# Shaping a minibinder against a LytTR family domain

A phenylalanine on a β-strand is the landmark of this site on the LytTR family transcriptional regulator DNA-binding domain-containing protein from Paenibacillus polymyxa. Neighbouring strands and loops surround it with hydrophobic, polar and charged groups.

Target sequence: MIEDDHEIFGTEVVEIGELARVGFFKVSDIFFVDIFKPKKNYEVPRFHTKQGIFTVTLTLSDVKEGLPSLTALDGGRLINLKNVDFIEETPYGPIVHFLDTDYTTQMAQRKLKYFRHLVKKEPKIRRNFKEI

Starting minibinder, 94 residues: MSKKEKLKELFEELIDIFKNDPSEKKLIKQLKKILKAGGRSGYFSEKKYAKLSPDEIVESTYSDIVKIAPDDDGELSEKDLLNLLLLKFTAIVN

Folding the sequences together gives this model.
């Protein structure tokens, strides 16, 4: 079992035409994990973190077993509930929003019942005060 | 220098070798340095690597990478090779 302050060594996802870089990220800094398919027959978990987006050559099963603090949303997504801000309902399905980032991920409608306390009821119209 | 900082430096040297003078011998030598510094029984490392020598790990990894089908044209680019090596070896030393 890996603790929240444990650092994972990964390969940073970079733009096309650039060479990958390496770096560390903490388990506690993970927002969500999805599946990245850099090649047609090759899938790797992709970790969206405060330090950036990393890939690590693991199976999703290894991630679930090794990082029990992550919660499965479906067969291809894990979230860190500690970093969830709220869930937004949209006509295209629920969207998970995270604290202190613009990152989001989708979740299956059928899973929403387990996270009702995180769902933002009708979003308030935010008043944009004129910036002087 | 911490073990983590040393590992990162060794991987950055691997990237530099690939950029400047990518000989197979140099790459293999650097990969073995990474294994010695990082080990191969990390929490995410596949259990099979614990029984293998550094030479066997490098050979197994190259064999696995070659089996990853390139795009539909069947060719693996040099950048894809480096990125797959980084992916595999970062996982082994984790």
């Amino acid at each position: 079992m890996i603790e929240d302050d444990h650092e994972i060594f990964g390969t940073e996802v970079v733009e096309i035409g650039e060479l990958a870089r390496v770096g560390f990220f903490k388990v506690s800094d993970i927002f969500f994990v999805d599946i990245f398919k850099p090649k047609k027959n090759y899938e790797v978990p992709r970790f969206h973190t405060k330090q950036g987006i990393f890939t690590v050559t693991l199976t999703l099963s290894d991630v679930k077993e090794g990082l029990p603090s992550l919660t499965a949303l479906d067969g291809g997504r894990l979230i860190n509930l500690k970093n969830v801000d709220f869930i937004e309902e949209t006509p295209y399905g629920p969207i998970v929003h995270f604290l202190d980032t613009d990152y989001t991920t989708q979740m299956a409608q059928r899973k929403l019942k387990y996270f009702r306390h995180l769902v933002k009821k009708e979003p308030k119209i935010r008043r944009n005060f004129k910036e002087i | 220098m911490s073990k983590k900082e040393k590992l990162k430096e060794l991987f950055e040297e691997l990237i530099d070798i690939f950029k400047n003078d990518p000989s197979e011998k140099k790459l293999i030598k650097q990969l073995k340095k990474i294994l010695k510094a990082g080990g191969r029984s990390g929490y995410f490392s596949e259990k099979k690597y614990a029984k293998l020598s550094p030479d066997e790990i490098v050979e197994s990894t190259y064999s696995d990478i070659v089996k990853i089908a390139p795009d539909d044209d069947g060719e693996l680019s040099e950048k894809d090779l480096l990125n797959l090596l980084l992916l595999k070896f970062t996982a082994i030393v984790n």

Every structure and every change in binding described here was computed, not measured. Each candidate was compared with the baseline, the best design up to that point, and all substitutions were in the binder.

## The strand around the target's Phe9

K4A/K8T/T90G was predicted to impair binding. In helix 1 of the binder, Lys4 had formed a salt bridge with the target's Glu7 and rested on its Phe24, while Lys8 only grazed the surface. Thr90, in helix 4, had lain against the target's Phe9. The candidate had no reliable pose, so its contacts were unknown, but shorter side chains probably gave up both charge pairing and packing.

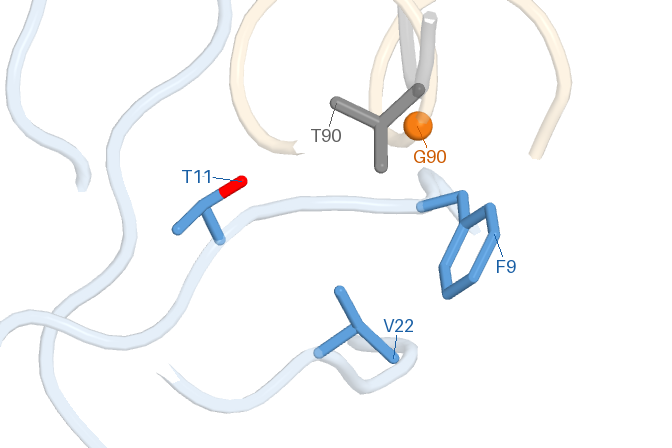
T90G overlaid on the earlier pose near the target's Phe9, Thr11 and Val22, with the old side chain gray, the new one orange and target residues blue. The close-ups each come from a single predicted structure, whose polar contacts are dashed; a bond that most other predictions lack is treated as absent in the text.

K8E/F11L/D80S was predicted to bind far more weakly. The binder's Phe11 had covered the target's Phe9 and Val22, and its Asp80 had paired with the target's Lys39. No convincing complex emerged. Leucine offers less surface than an aromatic ring and serine cannot form a salt bridge, though the charge reversal at position 8 may also have mattered.

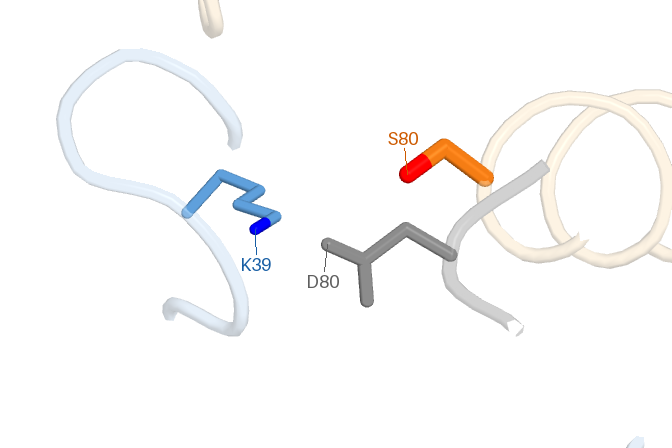
D80S overlaid on the earlier pose beside the target's Lys39.

The prediction for L7H/D80E/N94K was weaker binding. The binder's Leu7 had brushed the target's Phe9, and its terminal Asn94 had packed on that residue and hydrogen-bonded to its backbone. The new pose was uncertain. Lysine lacks asparagine's short amide, and glutamate at position 80 kept the charge but lengthened its reach toward the target's Lys39.

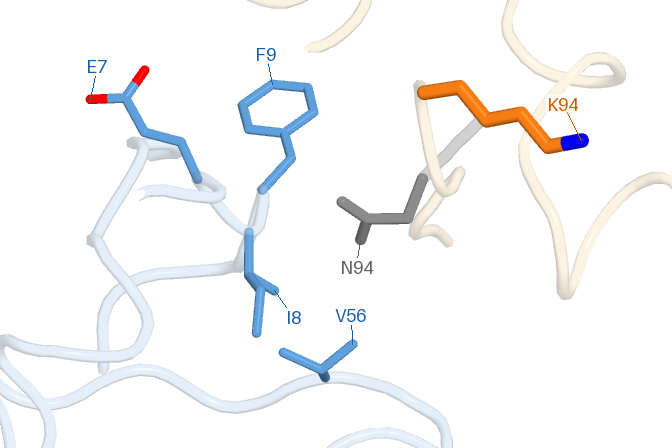
N94K overlaid on the earlier pose near the target's Glu7, Ile8, Phe9 and Val56.

K8I/A69Q was predicted to impair binding severely. The binder's Lys8 had only skimmed the target's Phe9, Val22 and Gly23, and Ala69 in helix 3 had been just as marginal beside the target's Lys39 and Asn41. These faint contacts did not explain the loss of a dependable pose.

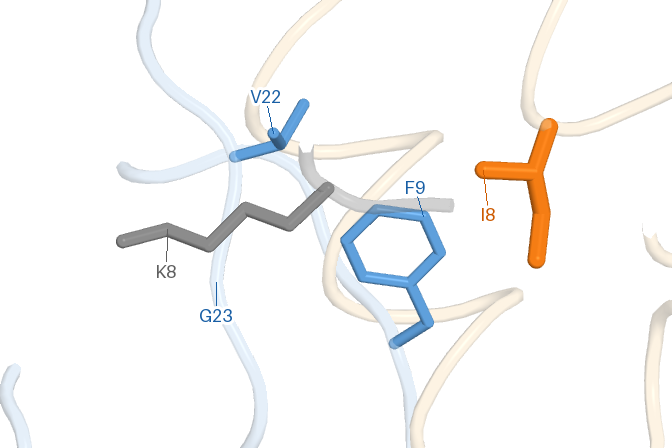
K8I overlaid on the earlier pose near the target's Phe9, Val22 and Gly23.

## Helix 4 and the target's threonines

With K19E/L87F, predicted binding fell sharply. The binder's Lys19 had leaned on the target's Leu19. Its Leu87 had nestled against the target's Thr11, Thr55 and Val56, with a backbone hydrogen bond to Thr57. The candidate could not be placed with confidence, perhaps because a rigid ring was too bulky there.

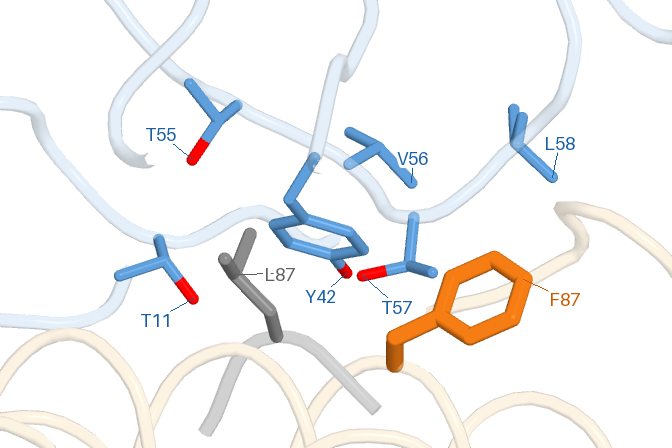
L87F overlaid on the earlier pose among the target's Thr11, Tyr42, Thr55, Val56, Thr57 and Leu58.

F11I/D71T/A91G was also predicted to bind much more weakly, and its pose was unresolved. It removed the binder's ring from the target's Phe9 and Val22, a loop carboxylate from beside the target's Lys39, and a methyl group from its Thr57. Any of these losses could have contributed.

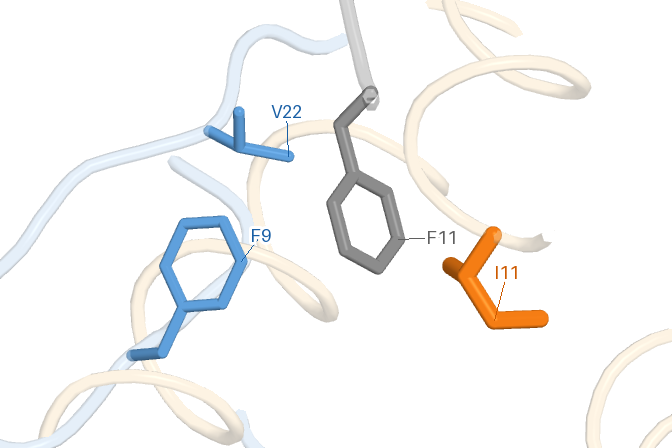
F11I overlaid on the earlier pose against the target's Phe9 and Val22.

Y43I/K79L/L87I was predicted to improve binding and became the baseline. The binder's Ile87 traded packing on the target's Thr55 and Val56 for packing on Thr57, kept its contact with Thr11, and hydrogen-bonded to both threonines through its backbone. Leu79 gave up lysine's hydrogen bond to the target's Gly17 but lay along Gly17, Glu18 and Leu19. In a binder loop, Ile43 kept only the target's Ile2, losing tyrosine's contacts with Met1 and Gly66, and neighbouring Phe44 let go of Ile2. A closer fit of helix 4 may have outweighed those losses.

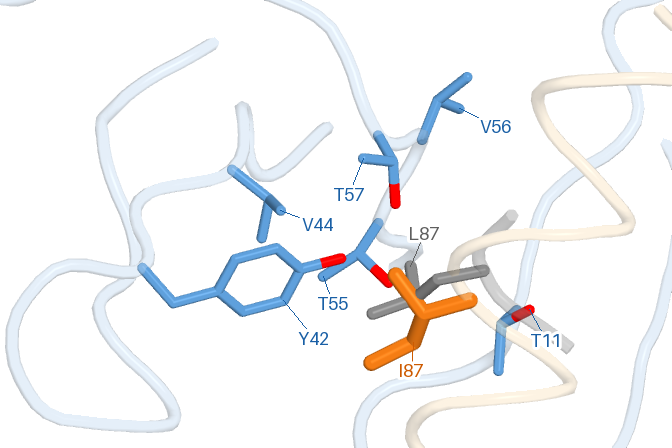
L87I among the target's Thr11, Tyr42, Val44, Thr55, Val56 and Thr57.

## The loop around the target's Leu19

K4M/L82F/L86Q was predicted to impair binding heavily. The binder's Leu82 had touched the target's Leu19, and its Leu86 had packed on the target's Thr11, Ala20 and Val22. No trustworthy pose remained. Polar glutamine plausibly suited that largely nonpolar patch poorly, phenylalanine added bulk, and Met4 could not pair with the target's Glu7.

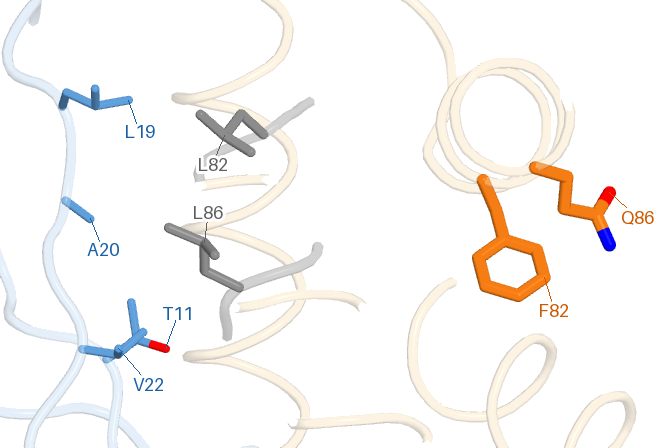
L86Q and L82F overlaid on the earlier pose near the target's Thr11, Leu19, Ala20 and Val22.

A large drop in binding was likewise predicted for D71N/N83A/L86Y. The binder's Asp71 was by then barely in reach of the target's Lys39, but its Asn83 had hydrogen-bonded to the backbone of the target's Glu18 and Ala20. Alanine cannot make those side-chain bonds, and tyrosine may have crowded the space that held Leu86. The placement was too uncertain to tell.

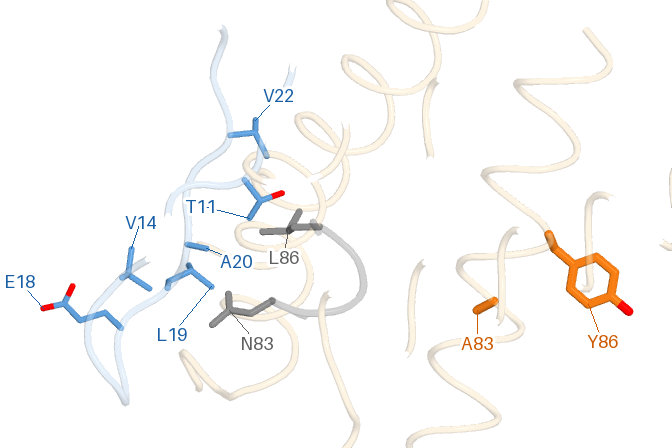
L86Y and N83A overlaid on the earlier pose near the target's Thr11, Val14, Glu18, Leu19, Ala20 and Val22.

L79K/D80E/N94M was predicted to bind far more weakly, again without a credible pose. It returned lysine to the target's Gly17–Leu19 loop, lengthened the acid facing its Lys39, and removed the amide beside its Phe9 backbone. The starting design had accommodated Lys79, so that reversal alone seemed an unlikely explanation.

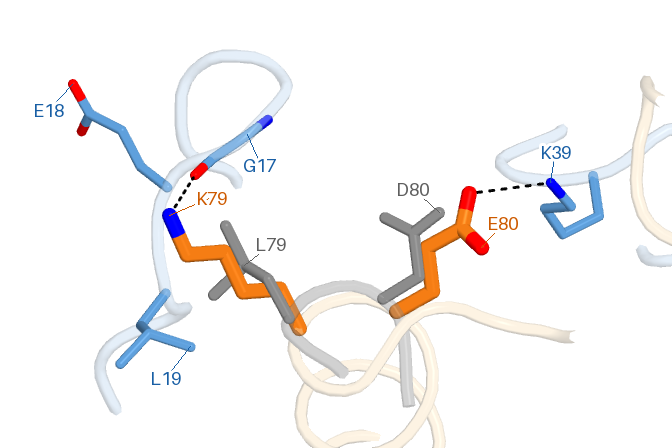
L79K and D80E beside the target's Gly17, Glu18, Leu19 and Lys39.

For K19Q/L79Y, the prediction was much weaker binding. Both original binder side chains had rested on the target's Leu19, with Leu79 also covering Gly17 and Glu18. The complex was poorly defined. This loop may accept a flexible chain more readily than a ring, although the effect of Gln19 could not be separated.

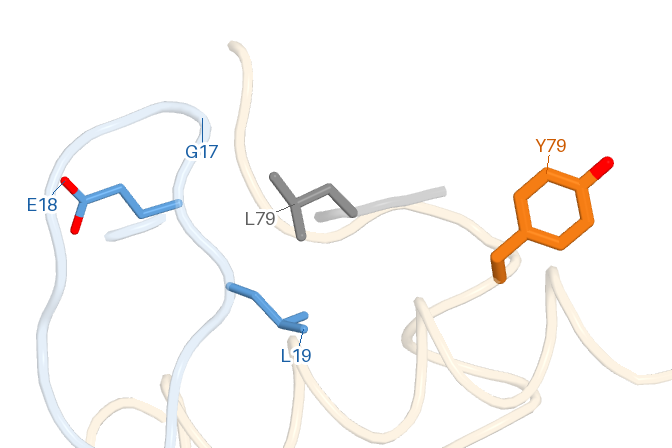
L79Y overlaid on the earlier pose along the target's Gly17, Glu18 and Leu19.

I15K/A91G/I92L was predicted to bind far more tightly and was carried forward. In binder helix 1, Lys15 preserved isoleucine's packing on the target's Leu19 and added a hydrogen bond to the backbone of its Ala20. Lysine suits such an edge, with a hydrocarbon stem for packing and an amine for an exposed carbonyl. Gly91 largely withdrew from the target's Val56 and Thr57, and position 92 had no lasting contact before or after.

Elsewhere, the binder's Leu7, Leu84 and Ile87 gained packing on the target's Phe9, Pro38 and Tyr42, respectively, while the binder's Lys19 left the target's Leu19. The helices may have settled more snugly, but no single substitution could take the credit.

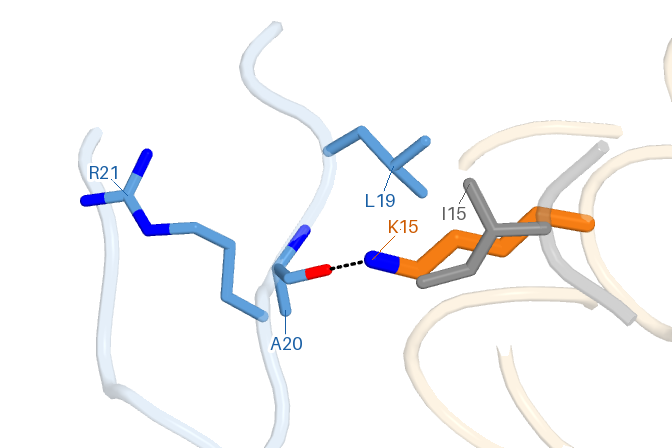
I15K beside the target's Leu19, Ala20 and Arg21.

## Helices 2 and 3 and the interface rim

L27Y/P54I was predicted to improve binding and became the next baseline. Neither position, in binder helices 2 and 3, held a persistent target contact before or after. The binder's Asn83 gained packing on the target's Ala20, while its Leu84 lost the target's Pro38. These shifts did not explain the gain, which may have come through the binder's own fold.

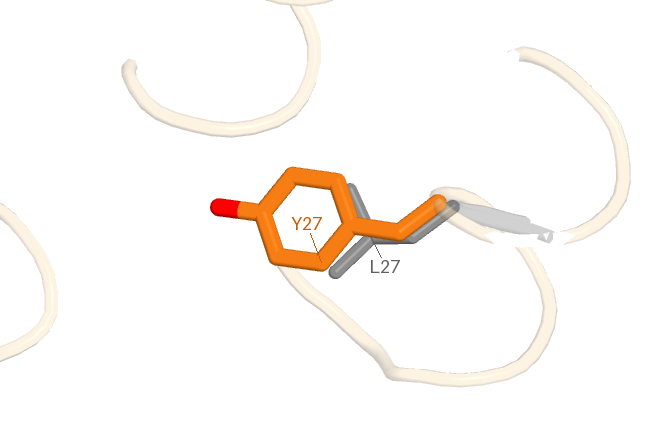
L27Y, with no target residue close enough to be drawn.

A69K/G91L was predicted to weaken binding greatly and gave no secure pose. The binder's Ala69 had made a backbone hydrogen bond to the target's Lys39, so lysine there risked repulsion. Gly91 had sat just off the target's Val56 and Thr57, in a gap that had admitted alanine but was perhaps too narrow for leucine.

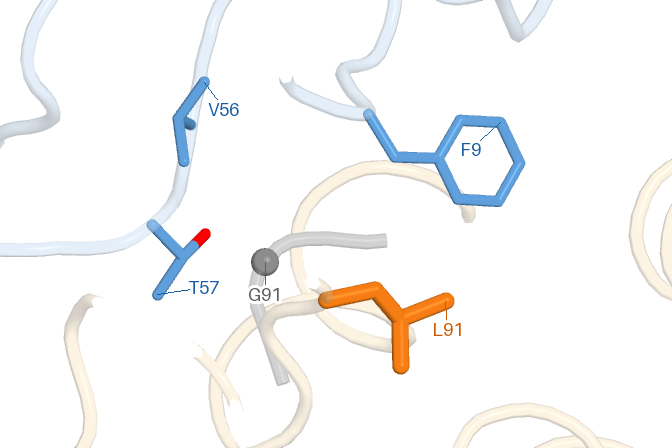
G91L overlaid on the earlier pose near the target's Phe9, Val56 and Thr57.

## Helix 4 and the ends of the binder

L82V/I87V/N94D was predicted to bind much more weakly. The binder's Val82 still met the target's Leu19, as Phe18 of the binder now did too. Val87 kept the target's Thr11 and packed on Thr57, but lost Tyr42 and the hydrogen bond to Thr57. Asp94 scarcely reached the target's Phe9 and lost the bond to its backbone, possibly because a carboxylate cannot donate as an amide does. The binder's Ala69 also lost its bond to the target's Lys39.

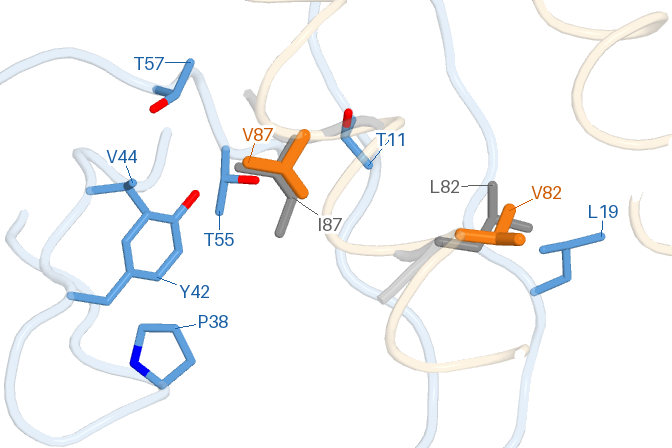
I87V and L82V near the target's Thr11, Leu19, Pro38, Tyr42, Val44, Thr55 and Thr57.

Predicted binding dropped steeply with K15L/K88T/N94H, and the pose became indeterminate. Leucine could not reproduce the side-chain bond from the binder's Lys15 to the target's Ala20. Threonine shortened the binder's Lys88, which had packed on the target's Thr57 and bonded to it through the backbone. Histidine put a ring where Asn94 had met the target's Phe9.

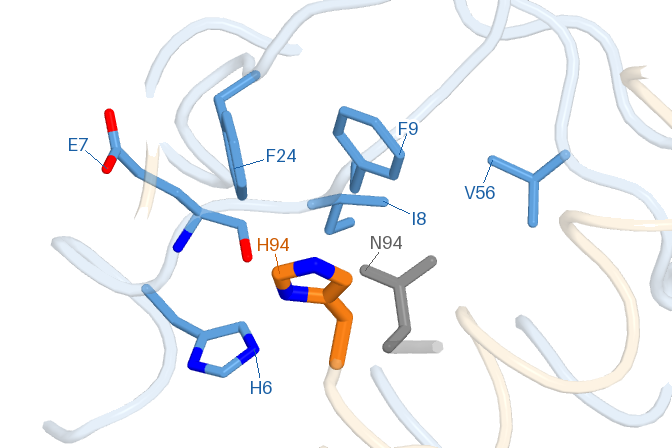
N94H near the target's His6, Glu7, Ile8, Phe9, Phe24 and Val56.

K4W/L82A/L84Q was predicted to impair binding substantially. The binder's Trp4 packed on the target's Glu7, Phe9 and Phe24, exchanging the salt bridge to Glu7 for a hydrogen bond. Ala82 hardly reached the target's Leu19, and Gln84 abandoned leucine's contacts with its Lys39 and Tyr42. The binder's Lys8 also lost the target's Phe24, and its Phe44 lost the target's Ile8 and Leu67. The added aromatic contact apparently could not offset these losses.

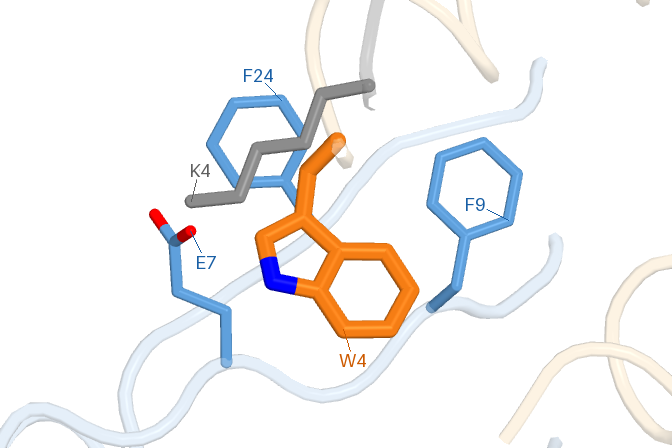
K4W against the target's Glu7, Phe9 and Phe24.

## The complex as a whole

The best design carried I15K/L27Y/Y43I/P54I/K79L/L87I/A91G/I92L. It had a confidently modelled interface and was predicted to bind far more tightly than the starting design.

Final sequence: MSKKEKLKELFEELKDIFKNDPSEKKYIKQLKKILKAGGRSGIFSEKKYAKLSIDEIVESTYSDIVKIAPDDDGELSELDLLNLLLIKFTGLVN

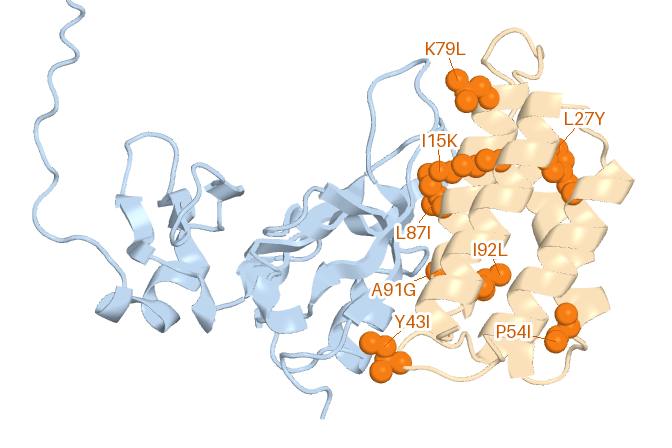
The final complex, with the target pale blue, the binder pale orange and side chains that differ from the start as orange spheres.

## What the target wants from a binder

Because substitutions always came in groups, each preference is an inference. The predictions favored surrounding the target's Phe9 with binder Leu7, Phe11, Thr90, Val93 and Asn94, while Phe44 covered the target's Ile8, Leu58, Val63 and Leu67. Helix 4 carried much of the interface with medium-sized aliphatic side chains: Leu79 and Leu82 on the target's Leu19, Leu86 on its Ala20 and Val22, and Leu84 and Ile87 on its Tyr42.

Among the binder's polar groups, the predictions favored Lys15, Asn83 and Asn94 for bonding to the target's backbone, Lys4 opposite its Glu7, and Asp80 opposite its Lys39. Binder position 91 appeared best kept small. They disfavored candidates with rings at binder positions 79, 82, 86 or 87, shortened or polar replacements for the helix 4 leucines, a smaller side chain at position 11, or any tested replacement for Asn94.